Target: Dynein light chain from Panagrolaimomorpha (the sequence may be one domain of it): MKALTSPTLSSSSTSSTTINDDSIEPRITIKTVETENQKLLYAQQIIRELILSGKREEKDVAAKLKQSFDKTFGGTWHCIVGTSFGANLTHLENSFLYFYVENFAVMIFKCV
Starting binder, a nanobody: EVQLVESGGGLVQAGGSLRLSCVASGIDISGKNMAWYRQPPGNERDWVATIISGLTLYADSVKGRFTVSRDNAKNTLYLQMNSLEPEDTATYYCWDFYNDIWGQGTLVTVSS

Here is the predicted structure of the unmutated complex.
């Protein structure tokens, strides 16, 4: 079976849209967005809600993001959260987000 | 414990309007990720609208006709439904993302 592979992440944000408020808001740094801006904003708000509620474990954040994207946008989304990882994947058009929350990389995408 | 109670459903003619309410207890819904879903007779539950902080999102089938909002003082989520169509007939549920809690639903029937 041929493995699905994505082009290497070739586009990245050259400017940060991160809102820095060290007292109450996590710093977010955008790397690659190949989806509607509303999905990016939605992901950022979910992460804010999870962090403010004290939920910070990588697997739990990933599970909640996936759950919310599946239920809201339909289809089967995937989410990876971690401090260090490589990725090579193929994703559907208009279905890829990659950004940092503090030191954590967050990757959300849809393959099929 | 978190509870959500929907109300405002009923029978309405096509082209008409209804406003649904979801009163929350056990949680302050201000800024939280809250959503409306609907389950047409004999079908699965479909996403309708989401509100999180200042962001609102809508399913394509309801954009321009439905508006989600909240009244923080009443701890109540609203769905204003205008230009109703027979295809909008469903039981409408509100959903609390963080706790994964649903209300009991309120039935909306749109007659042609």
């Amino acid at each position: 079976m041929k493995a699905l592979t994505s082009p290497t992440l070739s586009s990245s944000s050259t400017s940060s849209t991160t809102i820095n408020d060290d007292s109450i808001e996590p710093r977010i740094t955008i790397k690659t967005v190949e989806t509607e801006n509303q999905k990016l904003l939605y992901a950022q708000q979910i992460i804010r809600e999870l962090i403010l509620s004290g939920k910070r474990e990588e697997k739990d954040v990933a599970a909640k993001l996936k759950q919310s994207f599946d239920k809201t946008f339909g289809g089967t989304w995937h989410c990876i959260v971690g401090t260090s990882f490589g990725a090579n994947l193929t994703h559907l058009e208009n279905s890829f987000l990659y950004f940092y929350v503090e030191n954590f990389a967050v990757m959300i995408f849809k393959c099929v | 414990e978190v509870q959500l109670v929907e109300s405002g459903g009923g029978l309405v003619q096509a082209g008409g309007s209804l406003r649904l309410s979801c009163v929350a207890s056990g949680i302050d819904i201000s800024g939280k990720n809250m959503a409306w879903y609907r389950q047409p007779p004999g079908n699965e539950r479909d996403w309708v609208a989401t509100i999180i902080s200042g962001l609102t999102l809508y399913a394509d089938s309801v954009k321009g006709r439905f508006t989600v909002s909240r009244d923080n003082a009443k701890n109540t989520l609203y769905l204003q439904m205008n230009s109703l169509e027979p295809e909008d007939t469903a039981t409408y549920y509100c959903w609390d993302f963080y706790n994964d809690i649903w209300g009991q639903g309120t039935l909306v029937t749109v007659s042609s």

Every structure and every outcome below comes from computation, with a structure prediction model's interface score, not a laboratory assay, deciding whether a variant moves ahead. Residues are numbered sequentially along each chain, not by an antibody scheme.

## Variant 1: positions 33 and 53

The edits are N to A at position 33, in CDR1, and S to P at position 53, in CDR2. Computed binding goes down, and the starting design remains the incumbent. The binder's N33 makes a side-chain hydrogen bond to the target's Y42, which A33 loses; the backbone bond to the target's E49 survives. P53 gains contact with the target's Q45, where S53 has almost none. Alanine's lack of a polar group probably contributes, but the paired edits cannot be separated.

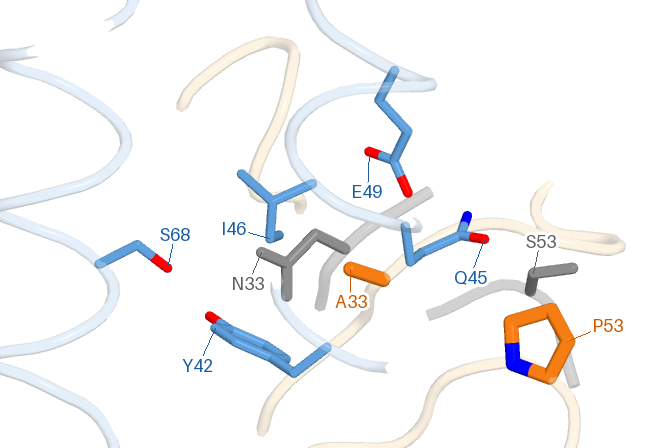
Close-up of N to A at position 33 and S to P at position 53, with the old side chains gray, the new ones orange and target residues Y42, Q45, I46, E49 and S68 blue. Throughout, dashed lines are the polar contacts of just the one model drawn; the text goes by what most predictions agree on, which may be fewer bonds.

## Variant 2: positions 50 and 95

This variant combines T to Y at position 50, in CDR2, with W to Y at position 95, in CDR3. It is predicted to bind far more weakly, so the incumbent stays. In the incumbent, T50 touches the target's Y42 and W95 lies against the target's K71. The model finds no reliable placement for either tyrosine. Tyrosine is much larger than threonine, so crowding at position 50 is one possible cause, though the pairing leaves it unproven.

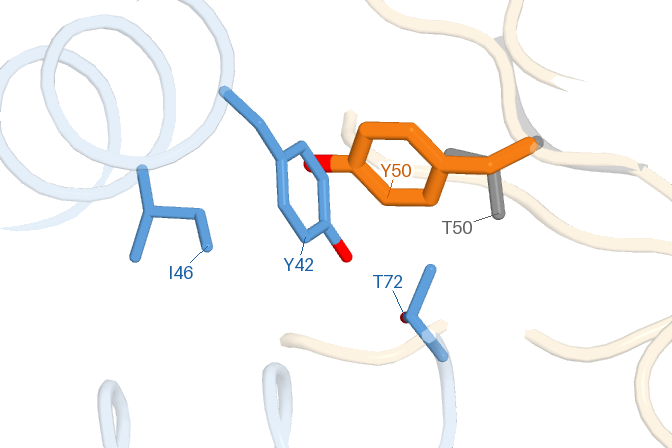
Close-up of T to Y at position 50, laid onto the earlier design's pose, with target residues Y42, I46 and T72.

## Variant 3: positions 52 and 56

Two CDR2 edits come together: I to L at position 52 and T to V at position 56. The variant comes out behind in the prediction and is not carried forward. L52 keeps the incumbent's contacts with Y42 and Q45 on the target but loses I46. V56 gives up a marginal contact with the target's Q38, and the unedited N33 loses its hydrogen bond to Y42. The differently branched leucine may fit this patch less well than isoleucine.

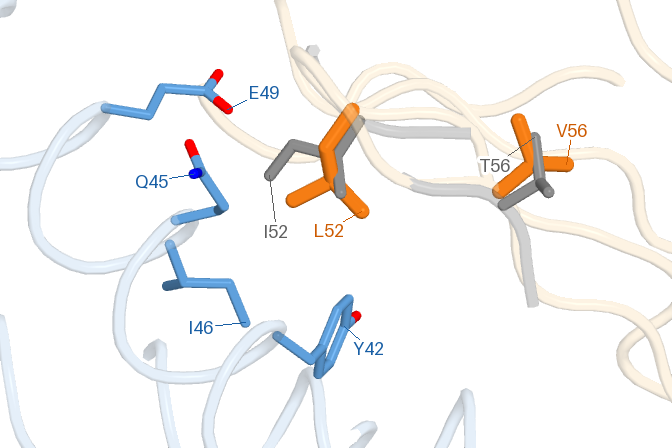
Close-up of I to L at position 52 and T to V at position 56, with target residues Y42, Q45, I46 and E49.

## Variant 4: positions 55 and 98

Here L becomes H at position 55, in CDR2, and Y becomes F at position 98, in CDR3. The modelled interaction gets weaker; the incumbent is unchanged. L55 sits against the target's L41 and Y42, whereas H55 contacts Q45 instead. F98 retains Y98's contacts with L50, S53 and K55 but loses the side-chain hydrogen bond to S53 and the backbone one to K64. Trading a greasy side chain for a polar one at position 55 is a plausible cost, but either edit could be responsible.

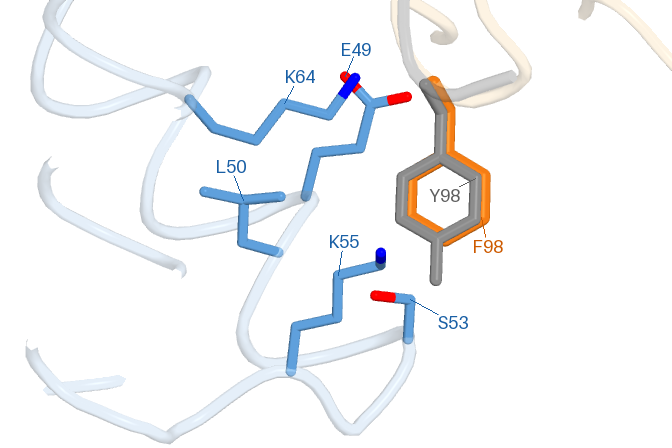
Close-up of Y to F at position 98, with target residues E49, L50, S53, K55 and K64.

## Variant 5: positions 95 and 97

Both edits fall in CDR3: W to Y at position 95 and F to I at position 97. Computed binding drops a long way, and the incumbent holds. Before the change, W95 covers the target's K71, while F97 reaches I46, E49, K64 and S68 and bonds to K64 through its backbone. Neither new side chain has a placement the model trusts. Isoleucine lacks phenylalanine's aromatic ring, which may matter, but the two effects are entangled.

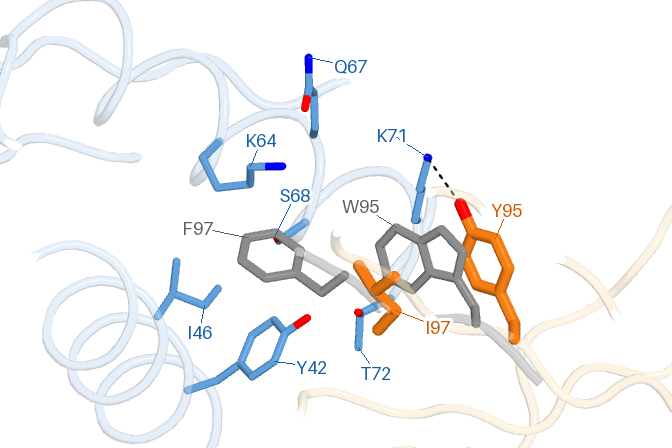
Close-up of F to I at position 97 and W to Y at position 95, with target residues Y42, I46, K64, Q67, S68, K71 and T72.

## Variant 6: positions 33 and 95

N to Y at position 33 is paired with W to E at position 95. The prediction puts this variant far behind, leaving the incumbent in place. N33's bonds to Y42 and E49, and W95's contact with K71, can no longer be assigned with confidence. Tyrosine's extra bulk at position 33 may be hard to accommodate. Glutamate could in principle attract the positively charged K71, yet no dependable contact appears.

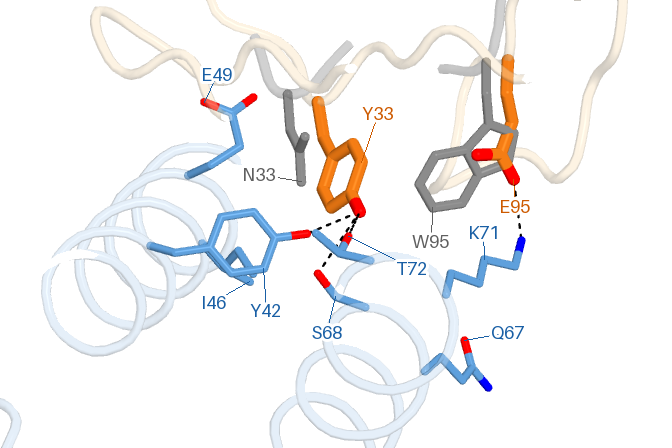
Close-up of N to Y at position 33 and W to E at position 95, with target residues Y42, I46, E49, Q67, S68, K71 and T72.

## Variant 7: position 98

A single edit, Y to L at position 98, is tried on the starting design. Computed binding goes up, and this variant becomes the incumbent. L98 still touches the target's S53 and K55 and keeps the backbone hydrogen bond to K64, but it gives up contact with L50 and the side-chain bond to S53. The binder's D100 also loses its salt bridge with K71. The contact list, shorter overall, does not explain the gain; it does suggest that the tyrosine's hydroxyl is dispensable.

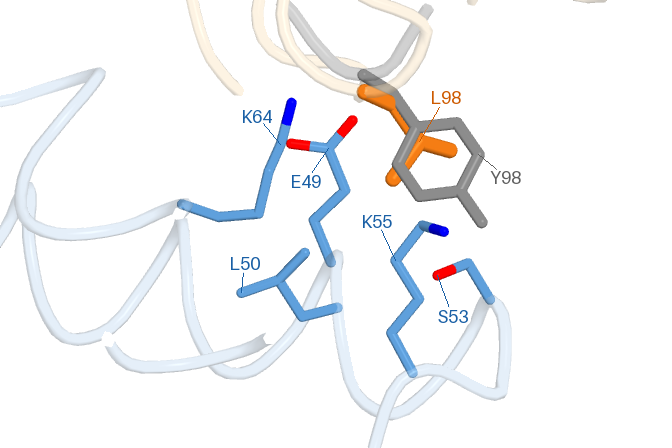
Close-up of Y to L at position 98, with target residues E49, L50, S53, K55 and K64.

## Variant 8: positions 55 and 98

L to I at position 55 joins L to V at position 98. The modelled interaction becomes far weaker, so the incumbent with L98 stays. I55 keeps L41 but loses Y42. V98 moves onto the target's E49, without the contacts to S53 and K55 or the backbone bond to K64. Elsewhere, the binder's D96 comes near E49, a pairing of like charges. Valine's shorter side chain may reach less well, although the edit at position 55 clouds the picture.

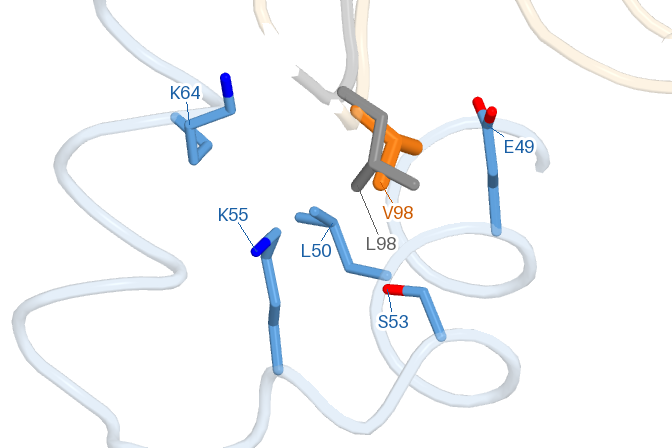
Close-up of L to V at position 98, with target residues E49, L50, S53, K55 and K64.

## Variant 9: positions 53 and 95

The edits are S to R at position 53, in CDR2, and W to M at position 95, in CDR3. The variant comes out ahead in the prediction and takes over as the incumbent. R53 forms a salt bridge with the target's E25 and lies along Q45 and R48, despite the like charge of R48. M95 keeps the contact with K71, and D100 regains its salt bridge there. The new charge pairing with E25 is a likely contributor, though the methionine may share the credit.

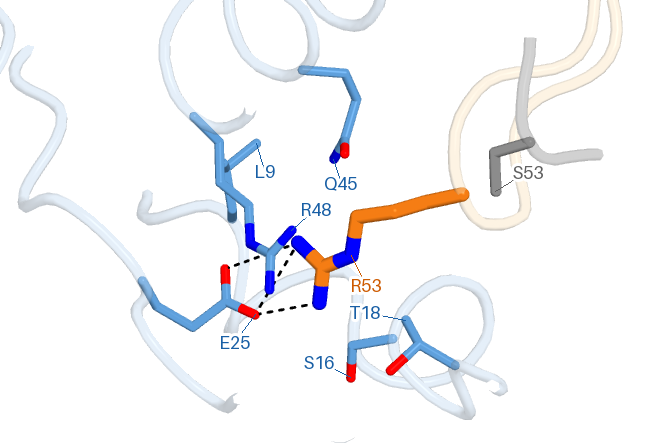
Close-up of S to R at position 53, with target residues L9, S16, T18, E25, Q45 and R48.

## Variant 10: positions 33 and 52

N to K at position 33 and I to N at position 52 are introduced together. This variant is predicted to bind much more weakly, and the incumbent is kept. N33 had bonded to Y42 and E49, and I52 had rested on Y42, Q45 and I46; neither replacement has a trustworthy pose. Asparagine is a polar substitute for a greasy side chain, which probably suits I46 poorly, but the lysine may be just as costly.

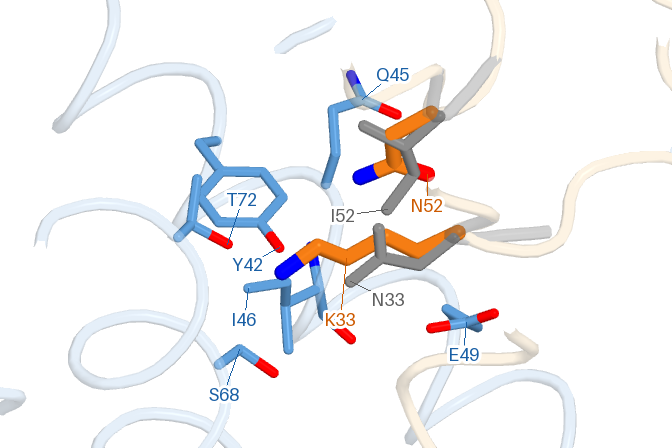
Close-up of I to N at position 52 and N to K at position 33, laid onto the earlier design's pose, with target residues Y42, Q45, I46, E49, S68 and T72.

## Variant 11: positions 53 and 55

Two nearby CDR2 residues change: R to W at position 53 and L to P at position 55. Computed binding falls sharply; the incumbent is retained. W53 still touches R48 but loses Q45 and the salt bridge to E25, since tryptophan carries no charge. P55 retains only a trace of contact with L41. The whole binding pose also shifts, so the loss cannot be assigned to one residue.

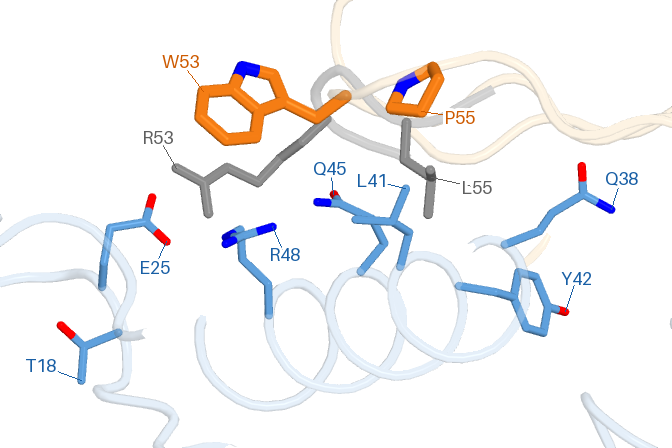
Close-up of R to W at position 53 and L to P at position 55, with target residues T18, E25, Q38, L41, Y42, Q45 and R48.

## Variant 12: positions 55 and 57

The pair is L to N at position 55 and L to I at position 57, both in CDR2. The prediction ranks it far below the incumbent, which remains. N55 exchanges L41 and Y42 for Q45, while I57 holds on to Q38, Y42 and F73. The visible change therefore lies at position 55, where a polar side chain probably serves the greasy surface poorly. Still, I57 is not cleared by its unchanged contacts.

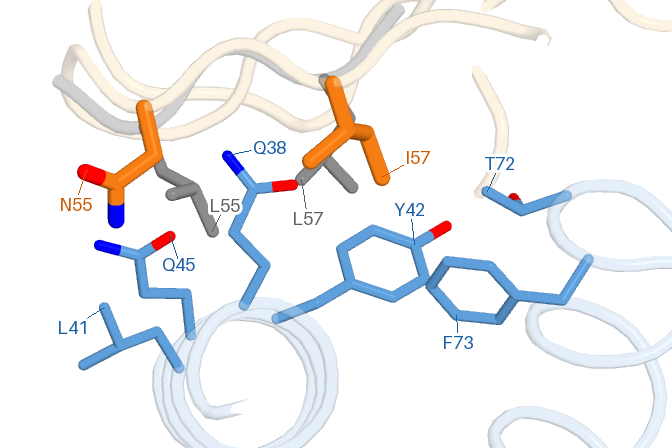
Close-up of L to I at position 57 and L to N at position 55, with target residues Q38, L41, Y42, Q45, T72 and F73.

## Variant 13: positions 53 and 97

R to L at position 53 accompanies F to W at position 97. The modelled interaction weakens, and the incumbent goes forward unaltered. W97 gains much: contacts with I46, E49, L50 and K64, plus a side-chain hydrogen bond to S68. L53, by contrast, only grazes Q45 and R48 and cannot form the salt bridge with E25. Losing that charge pairing may outweigh the broader contact in CDR3.

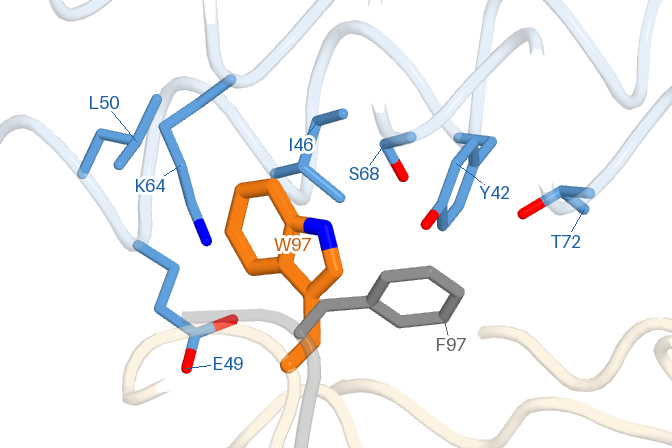
Close-up of F to W at position 97, with target residues Y42, I46, E49, L50, K64, S68 and T72.

## Variant 14: positions 30 and 52

S to N at position 30, in CDR1, is combined with I to V at position 52, in CDR2. Computed binding goes down, so neither edit is adopted. Position 30 has no steady target contact before or after. V52 keeps Y42 and Q45 but loses I46, plausibly because valine is smaller than isoleucine. D96 also comes close to the like-charged E49.

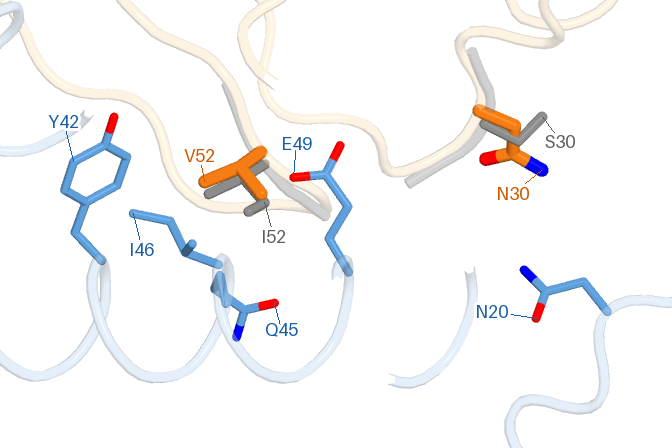
Close-up of I to V at position 52 and S to N at position 30, with target residues N20, Y42, Q45, I46 and E49.

## Variant 15: position 57

Only one residue changes: L to F at position 57. It is predicted to bind far more weakly, and the incumbent stands. F57 keeps Q38 and Y42 but loses F73. Nearby contacts suffer too: L55 leaves Y42, M95 leaves K71, and Y37 drops its side-chain bond to K71's backbone. With no second edit to blame, the phenylalanine itself is responsible in the model, perhaps because its ring is too bulky here.

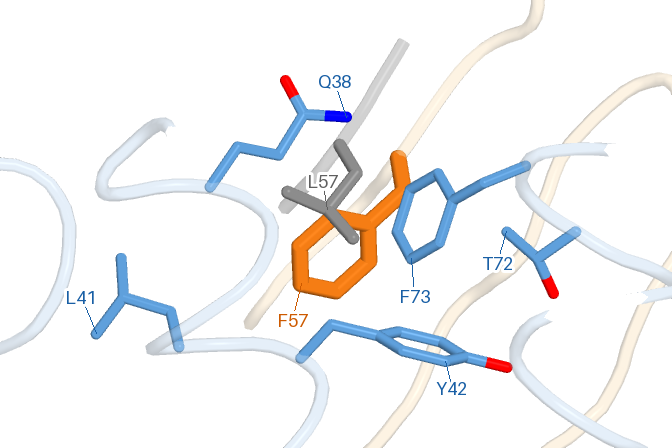
Close-up of L to F at position 57, with target residues Q38, L41, Y42, T72 and F73.

## Variant 16: positions 56 and 97

T to Q at position 56 and F to H at position 97 are made together. The modelled interaction gets stronger, and the variant becomes the incumbent. H97 keeps the backbone hydrogen bond to K64 and the contact with K71 but leaves S68. Q56 has no steady contact. Y37's bond to K71's backbone and D100's salt bridge with K71 both disappear, so the contacts do not account for the gain.

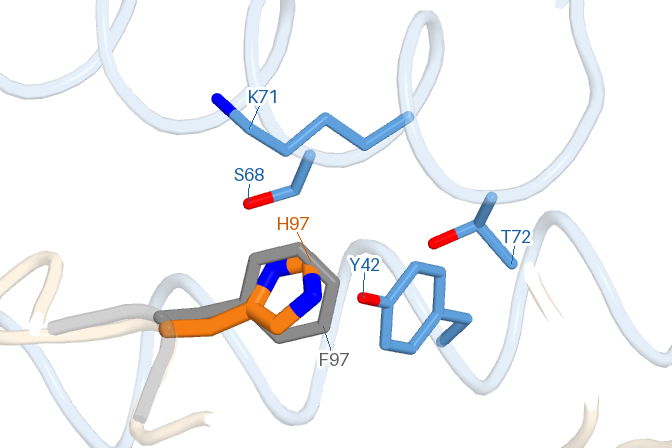
Close-up of F to H at position 97, with target residues Y42, S68, K71 and T72.

## The final design

This last incumbent is the best design overall, with a predicted interaction far stronger than the starting design's. It carries R53, Q56, M95, H97 and L98, and its D100 now pairs with the target's K64.

Final binder: EVQLVESGGGLVQAGGSLRLSCVASGIDISGKNMAWYRQPPGNERDWVATIIRGLQLYADSVKGRFTVSRDNAKNTLYLQMNSLEPEDTATYYCMDHLNDIWGQGTLVTVSS

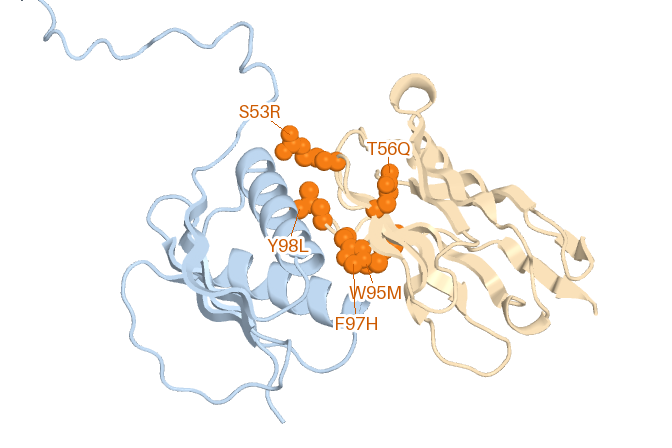
The whole final complex, with the target pale blue, the binder pale orange and the side chains that differ from the start shown as orange spheres.

## What this target wants from a binder

The predictions favor a greasy CDR2 surface against the target's helix around L41, Y42 and I46. Isoleucine at position 52 and leucine at positions 55 and 57 outlast every replacement tried. Only phenylalanine at position 57 is condemned by itself; the other losses come from paired edits. Polar or poorly fitting side chains are best avoided here.

At position 53, a positive charge that can reach E25 looks favorable: arginine arrives in a gain, and both variants that remove it fall behind, always alongside another edit. Asparagine at position 33, which bonds to Y42 and E49, is also worth keeping, since alanine, tyrosine and lysine all appear in weaker variants.

In CDR3, leucine at position 98 is the clearest gain, having been tested alone, while valine and phenylalanine appear in losing pairs. Methionine at position 95 and histidine at position 97 belong to winning pairs, so their individual value remains uncertain. At position 97, more contact is not reliably better: tryptophan touches more of the target, yet its variant loses. Near K64 and K71, a negative charge at position 100 is a sensible feature to retain, though it was never tested directly.